Engineer: The target is the ribonuclease P protein component from Ilumatobacteraceae: MIWRIRERDAFARLAREGSRIRTSSLWCTYLPDPGAEPPRLAFAIGRAVGPAVTRNRVRRRLRALLSTGVEPPPGWYLIGARPGVTELTFDQLRVELIALLAKIPSNSRTR

The starting nanobody, numbered sequentially, is: DVQLVESGGGLVQPGGSLRLSCAASESISSKKGMAWYRQGPGEQRELVAVIFSADIIYYADSVKGRFTISRDNAKNMVYLLMSNLRPEDTAVYYCNRFLRGPWGQGTQVTVSS

Predicted complex (target, then binder):
């Protein structure tokens, strides 16, 4: 289960203090937090990715994957995409998201 | 809740091979990633491999080309075939769902001459 980031100051904390990870089509800024269970997520899918319909499709695909077992550890996550993300099939996007999340240190996931 | 039991560890010489097994108490959806992790002495636990299906597999760079993950959904099993083993592969190996805890006992793999 994943929840939406609702707090405006959370985005400032992510920008200021967050750890940054990336793959060829995805990036993520995150803050581990055992108290943020379920994980709190937001998406940064900019206009360079495409028109609104395209951006909404990318958000839906990422949310579906994050809800079905590619869920990150407790914490705060801003997940973004580069234009190349639109060329990926759903399964290719899953692989790239796995590769992205695999960069999170495992010691932050005790429990 | 699914019980996961690791087995197949042991002592092996460098360059050797070993096959780890993970038995699940019940069927796990193919949409859920199954993973092998390892933890060496004094080290943090690290991801080794993840499998969703035969076509959707991820390997850590340190084991890519040497390890093969597979699963048999009919038998509720996940396997890790480890080849060309090195001393730095020495660790306790754990099976779990991708990005999940808590952790079981694991199975010890020791690579030493």
């Amino acid at each position: 289960m994943i929840w939406r980031i609702r707090e405006r100051d959370a985005f400032a904390r992510l920008a200021r203090e967050g750890s940054r990870i990336r793959t060829s089509s995805l990036w993520c800024t995150y803050l581990p937090d055992p108290g943020a269970e379920p994980p709190r997520l937001a998406f940064a899918i900019g206009r360079a990715v495409g028109p609104a319909v395209t951006r909404n499709r990318v958000r839906r695909r990422l949310r579906a994957l994050l809800s079905t077992g590619v869920e990150p550890p407790p914490g705060w996550y801003l997940i973004g995409a580069r234009p190349g993300v639109t060329e990926l099939t759903f399964d290719q996007l899953r692989v790239e998201l796995i590769a992205l999340l695999a960069k999170i240190p495992s010691n932050s996931r005790t429990r | 809740d699914v019980q996961l039991v690791e087995s197949g560890g042991g002592l092996v010489q460098p360059g050797g091979s070993l096959r780890l097994s993970c038995a699940a108490s019940e069927s796990i959806s193919s949409k859920k990633g199954m993973a092998w992790y390892r933890q060496g002495p004094g080290e943090q636990r690290e991801l080794v491999a993840v499998i969703f299906s035969a076509d959707i597999i991820y390997y850590a760079d340190s084991v890519k080309g040497r390890f093969t993950i597979s699963r048999d959904n009919a038998k509720n099993m996940v396997y890790l075939l480890m080849s060309n083993l090195r001393p730095e592969d020495t660790a306790v190996y754990y099976c779990n769902r991708f990005l999940r805890g808590p952790w079981g006992q694991g199975t010890q793999v020791t690579v030493s001459s």

Analyst: All structures and outcomes here are model predictions, and none has been tested experimentally.

Engineer: Does p.Ile56Val sacrifice binding strength?

Analyst: No, predicted strength is preserved. In CDR2, Ile56 rests against target Asp91 and Arg94, while the shorter valine reaches only Arg94. That lost contact apparently matters little here, and the starting design stays.

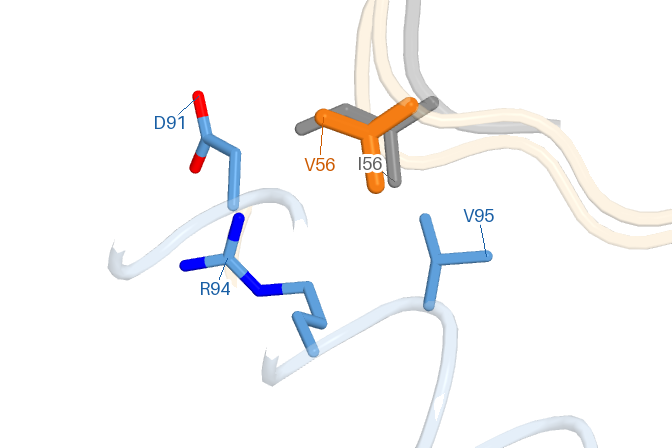
The p.Ile56Val site by target Asp91, Arg94 and Val95, with the old side chain gray, the new one orange and target residues blue. Here and below, any dashes link polar atoms that lie close in one sampled model; the text follows the consensus of the predictions, so the two can differ.

Engineer: Is binding lost with p.Ile57Thr + p.Leu99Gly?

Analyst: No, it is predicted to hold. Neither residue at CDR2 position 57 keeps contact with the target. In CDR3, Leu99 lies against target Leu101 and Arg109, whereas glycine only grazes target Pro73. The contacts don't explain why this is tolerated, and neither mutation is kept.

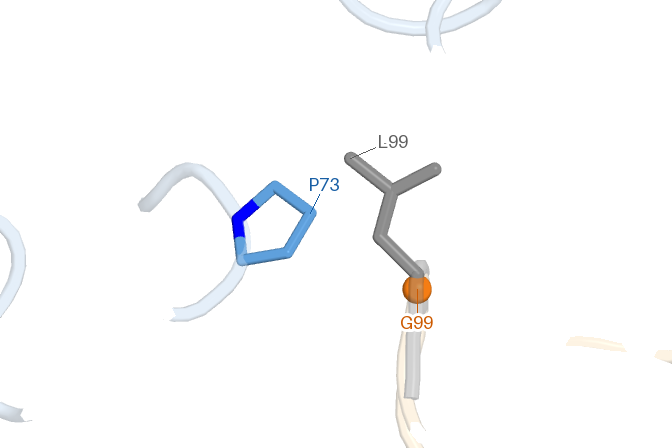
The p.Leu99Gly site near target Pro73, with the old binder laid onto the new pose.

Engineer: Can p.Leu99Ser be regarded as beneficial for engaging the target?

Analyst: No, it is predicted to be detrimental. A small polar side chain replaces the leucine that meets target Leu101 and Arg109, and the binder's placement becomes uncertain. Lost bulk alone is an unconvincing explanation, since the glycine candidate holds up. We keep leucine.

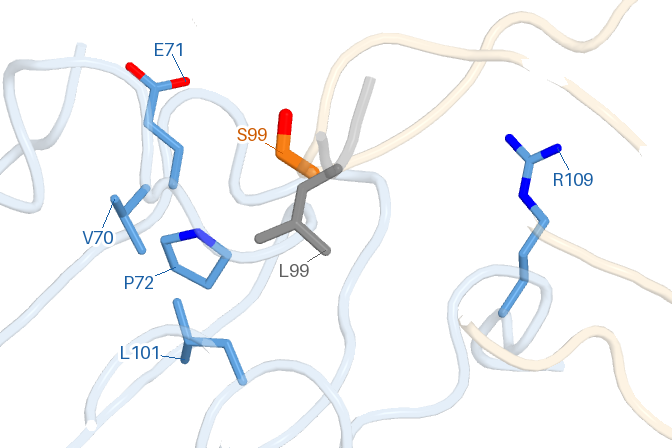
The p.Leu99Ser site with target Val70, Glu71, Pro72, Leu101 and Arg109.

Engineer: Does p.Tyr58Phe cost binding strength?

Analyst: No, modelled strength is about the same. Tyr58 in CDR2 covers Ile98, Ala99 and Ala102 on a target helix. Phenylalanine retains the first two, and binder Leu99 picks up target Pro73. The hydroxyl seems dispensable, but without a gain, tyrosine stays.

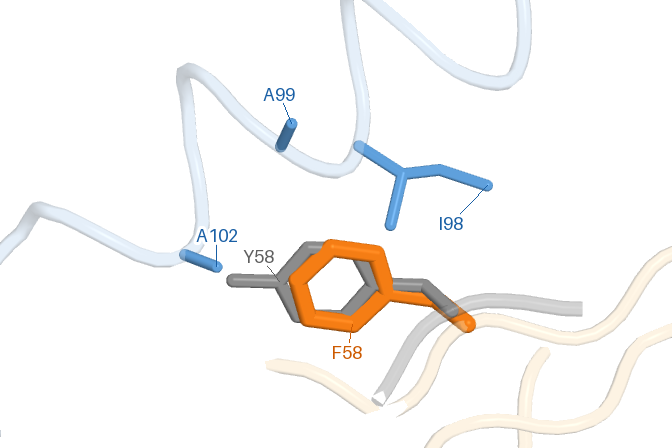
The p.Tyr58Phe site beside target Ile98, Ala99 and Ala102.

Engineer: Is binding lost with p.Asp55Gly?

Analyst: No, predicted binding improves, making this the best design so far. Neither residue at this CDR2 position steadily touches the target, but the pose shifts. Binder Phe52 gains target Gly69, binder Leu99 gains target Pro73, and binder Arg100 hydrogen-bonds to the backbone of target Pro72. Binder Tyr58 lets go of target Ala102. Glycine's backbone freedom may let the loop settle differently.

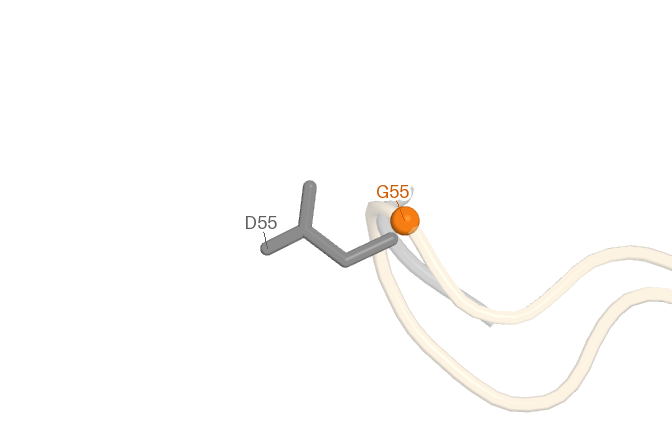
The p.Asp55Gly site, with the old binder laid onto the new pose and no target residue close enough to draw.

Engineer: Can p.Ile56Phe + p.Ile57Thr be considered beneficial?

Analyst: Yes, the predictions favor the pair, and both carry forward. Phenylalanine leans on target Arg94, as isoleucine does, and position 57 still has no steady contact. The new interactions lie elsewhere: binder Arg100 forms a salt bridge with target Glu37, and binder Pro102 makes a backbone hydrogen bond to target Arg111. Neither mutation can take the credit alone.

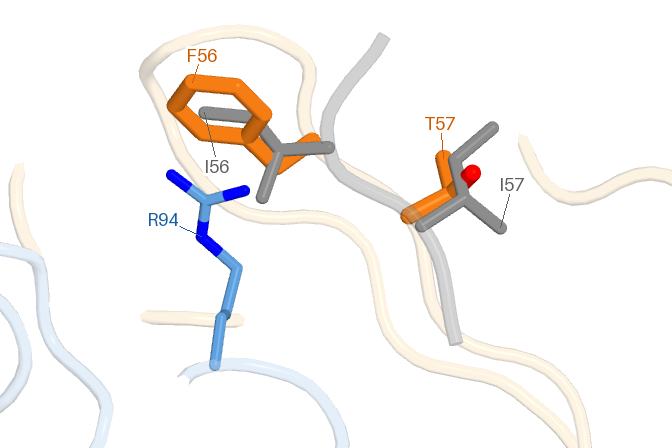
The p.Ile56Phe + p.Ile57Thr sites with target Arg94.

Engineer: Does p.Ala54Asp sacrifice binding strength?

Analyst: No, computed strength improves, and aspartate joins the best design so far. Ala54 in CDR2 has no lasting contact, whereas aspartate forms a salt bridge with target Arg94. Binder Phe56 also spreads onto target Asp91 and Val95. The charge pair plausibly steadies the loop against this helix.

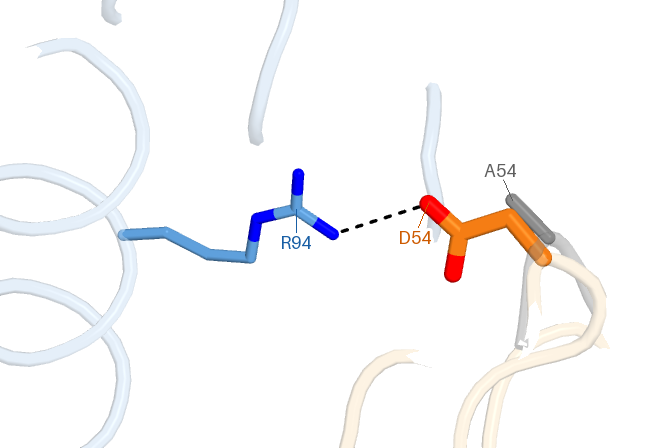
The p.Ala54Asp site with target Arg94.

Engineer: Is binding lost with p.Lys31Ile + p.Leu99Met?

Analyst: No, a gain is predicted, and both are kept. Position 31 in CDR1 has no steady contact before or after. Methionine meets target Pro73 and Leu101, just as leucine does, while binder Phe98 now reaches target Leu101 too. Flexible methionine may let its neighbor fit more closely, but the two mutations' contributions can't be separated.

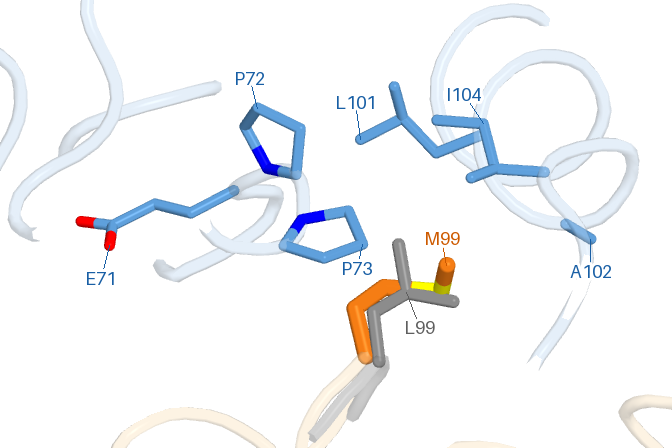
The p.Leu99Met site amid target residues including Pro73 and Leu101.

Engineer: Can p.Phe56Leu be regarded as helpful?

Analyst: No, it is expected to weaken binding. The phenylalanine ring spans target Asp91, Arg94 and Val95, while leucine retains only Arg94. A broad, flat side chain seems to cover this stretch of helix better, so Phe56 stays.

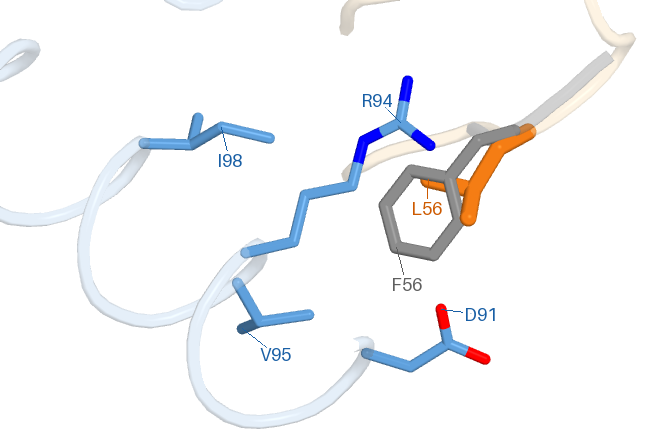
The p.Phe56Leu site against target Asp91, Arg94, Val95 and Ile98.

Engineer: Does p.Phe56Leu + p.Arg100Ile sacrifice binding strength?

Analyst: Yes, predicted strength falls sharply, and the pair is dropped. Leucine again keeps only target Arg94. In CDR3, Arg100 forms salt bridges with target Glu37 and Glu71, bonds to the Pro72 backbone and rests on Pro74. Isoleucine, uncharged and unable to donate a side-chain hydrogen bond, does none of this. The decline exceeds that of p.Phe56Leu alone, suggesting that arginine matters.

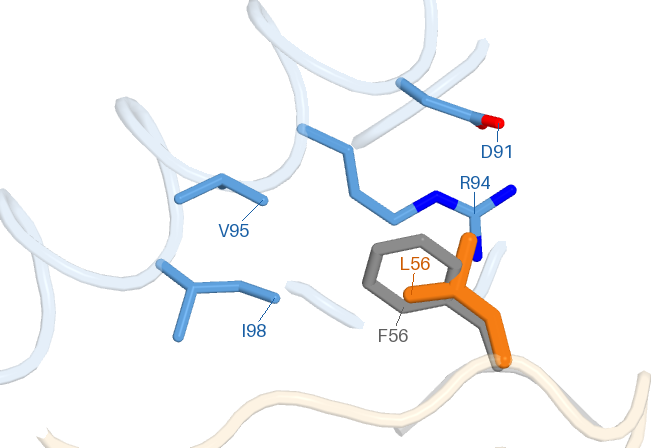
The p.Phe56Leu site in this candidate, with target Asp91, Arg94, Val95 and Ile98.

Engineer: Is binding lost with p.Lys32Asn + p.Phe52Trp?

Analyst: Yes, modelled binding declines steeply, so neither is kept. Lys32 in CDR1 bonds to the backbone of target Ser67 and lies along Thr68 and Gly69, while asparagine touches only Thr68, bonding to its backbone. In CDR2, tryptophan keeps Phe52's contacts with target Val70 and Ile98 but loses Gly69.

Binder Met99 gains target Pro72, but binder Phe98 loses target Leu101 and binder Arg100 loses its backbone bond. The larger ring may disturb the fit, though the shorter residue 32 could also be responsible.

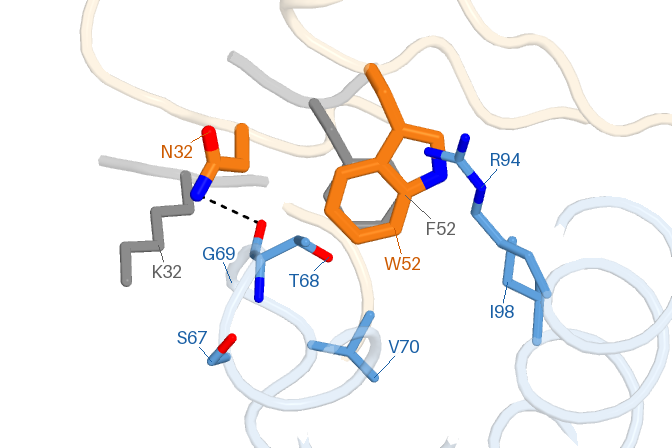
The p.Lys32Asn + p.Phe52Trp sites with target Ser67, Thr68, Gly69, Val70 and Ile98.

Engineer: Can p.Pro102Phe be regarded as beneficial?

Analyst: No, it is predicted to be inconsequential, and proline stays. This CDR3 proline touches target Arg111, and phenylalanine adds Arg109 and Thr110. These belong to the target's C-terminal tail, which may be too mobile to reward extra contact.

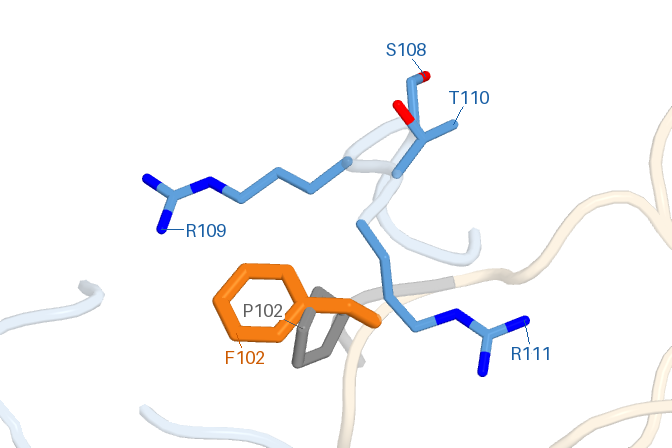
The p.Pro102Phe site beside target Ser108, Arg109, Thr110 and Arg111.

Engineer: Does p.Phe52Met + p.Asp54Trp sacrifice binding strength?

Analyst: Yes, the predicted loss is large, and both are discarded. Phe52 sits against target Gly69, Val70 and Ile98, whereas methionine merely brushes Thr68 and Val70. Tryptophan trades Asp54's salt bridge with target Arg94 for contact with Thr68, and binder Phe56 loses target Asp91. Hydrophobic contact and a charge pair disappear together, so either could drive the decline.

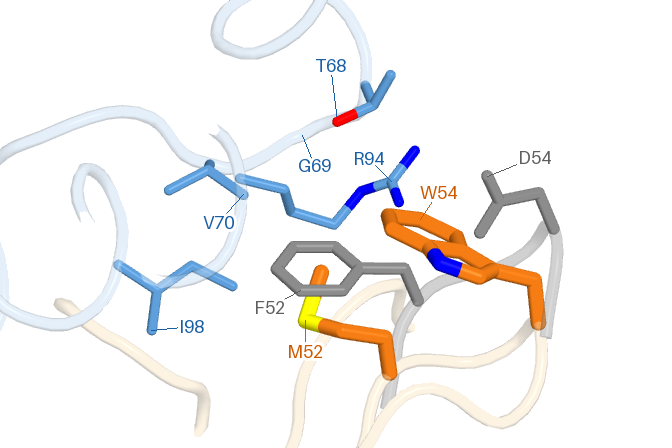
The p.Phe52Met + p.Asp54Trp sites with target Thr68, Gly69, Val70, Arg94 and Ile98.

Engineer: Is binding lost with p.Phe52Gly + p.Arg100Ser?

Analyst: Yes, computed binding drops heavily, and the best design so far stands. Neither new residue holds onto the target. Glycine removes the ring over target Val70 and Ile98, and short, neutral serine cannot replace arginine's salt bridges. Binder Lys32 also loses its bond to target Ser67, and binder Phe98 loses target Leu101, suggesting wider loosening.

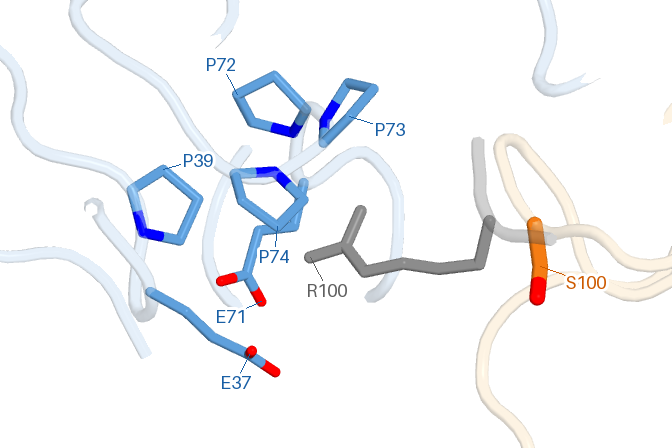
The p.Arg100Ser site with target Glu37, Glu71, Pro72 and Pro74.

Engineer: Can p.Phe56Arg + p.Met99Ser be considered beneficial?

Analyst: No, the pair is predicted to be strongly detrimental and is not kept. Arginine forms a salt bridge with target Asp91, but loses Val95 and puts positive charge against Arg94, whose salt bridge with binder Asp54 disappears. Serine bonds to the backbone of target Glu71 and touches Pro72 and Pro73, but gives up methionine's contact with Leu101. The new polar bonds apparently cannot offset the repulsion and losses.

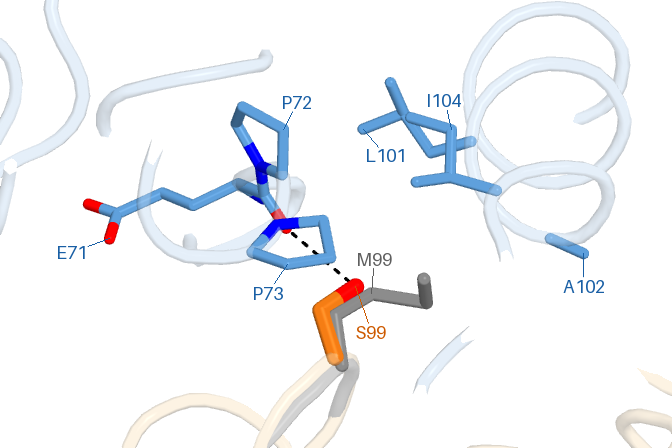
The p.Met99Ser site with target Glu71, Pro72, Pro73 and Leu101.

Engineer: Does p.Tyr58Thr + p.Arg100Asn sacrifice binding strength?

Analyst: Yes, predicted strength declines, so neither carries forward. Tyr58 now covers target Val95, Ile98 and Ala99, while the smaller threonine reaches only Ile98. Asparagine, polar but uncharged, keeps none of arginine's contacts. Both losses could contribute.

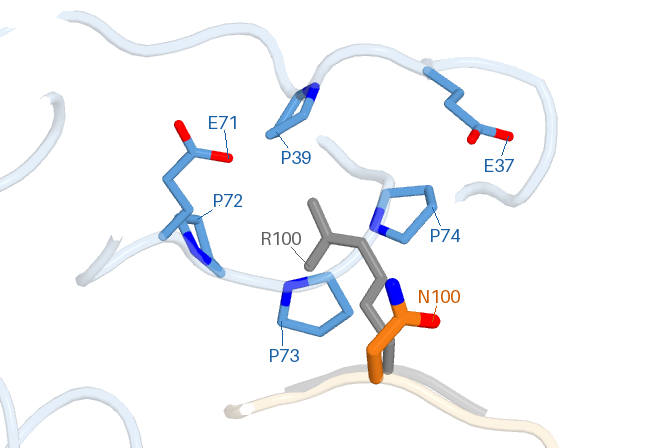
The p.Arg100Asn site with target Glu37, Glu71, Pro72 and Pro74.

Engineer: Which design is best overall?

Analyst: The one carrying p.Lys31Ile + p.Ala54Asp + p.Asp55Gly + p.Ile56Phe + p.Ile57Thr + p.Leu99Met. It is predicted to bind far better than the start, with a confidently modelled interface: DVQLVESGGGLVQPGGSLRLSCAASESISSIKGMAWYRQGPGEQRELVAVIFSDGFTYYADSVKGRFTISRDNAKNMVYLLMSNLRPEDTAVYYCNRFMRGPWGQGTQVTVSS

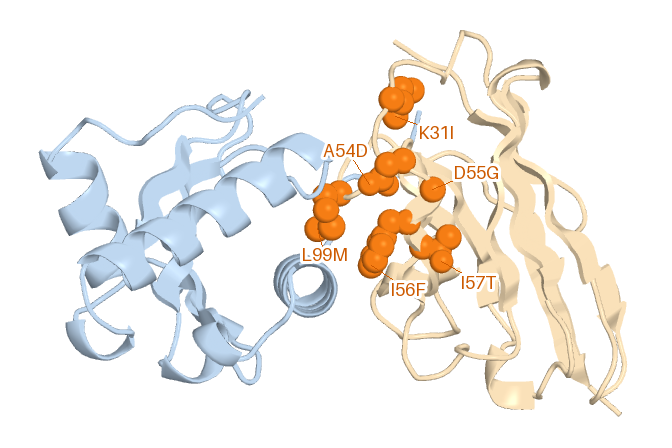
The final complex, with the target pale blue, the binder pale orange and side chains that differ from the start as orange spheres.

Engineer: What does this target want from a binder?

Analyst: The predictions favor hydrophobic coverage of the target's helix from Asp91 to Ala102 and its loop around Val70. The binder supplies this through aromatic rings at 52, 56, 58 and 98, helped by Met99 and framework Leu47. They also favor complementary charges: binder Asp54 facing target Arg94, and binder Arg100 facing target Glu37 and Glu71. Binder Lys32 bonds to the target backbone at Ser67, and Gly55 seems to help indirectly. Binder Leu4, Glu6, Pro102 and Trp103 meet the target's tail, where a larger residue at 102 adds no predicted benefit.

The predictions argue against leucine at 56 and serine at 99. Every candidate that replaces Phe52 or Arg100, removes Asp54 or puts positive charge beside target Arg94 also fares worse, though each carries a second mutation, so those warnings are less certain.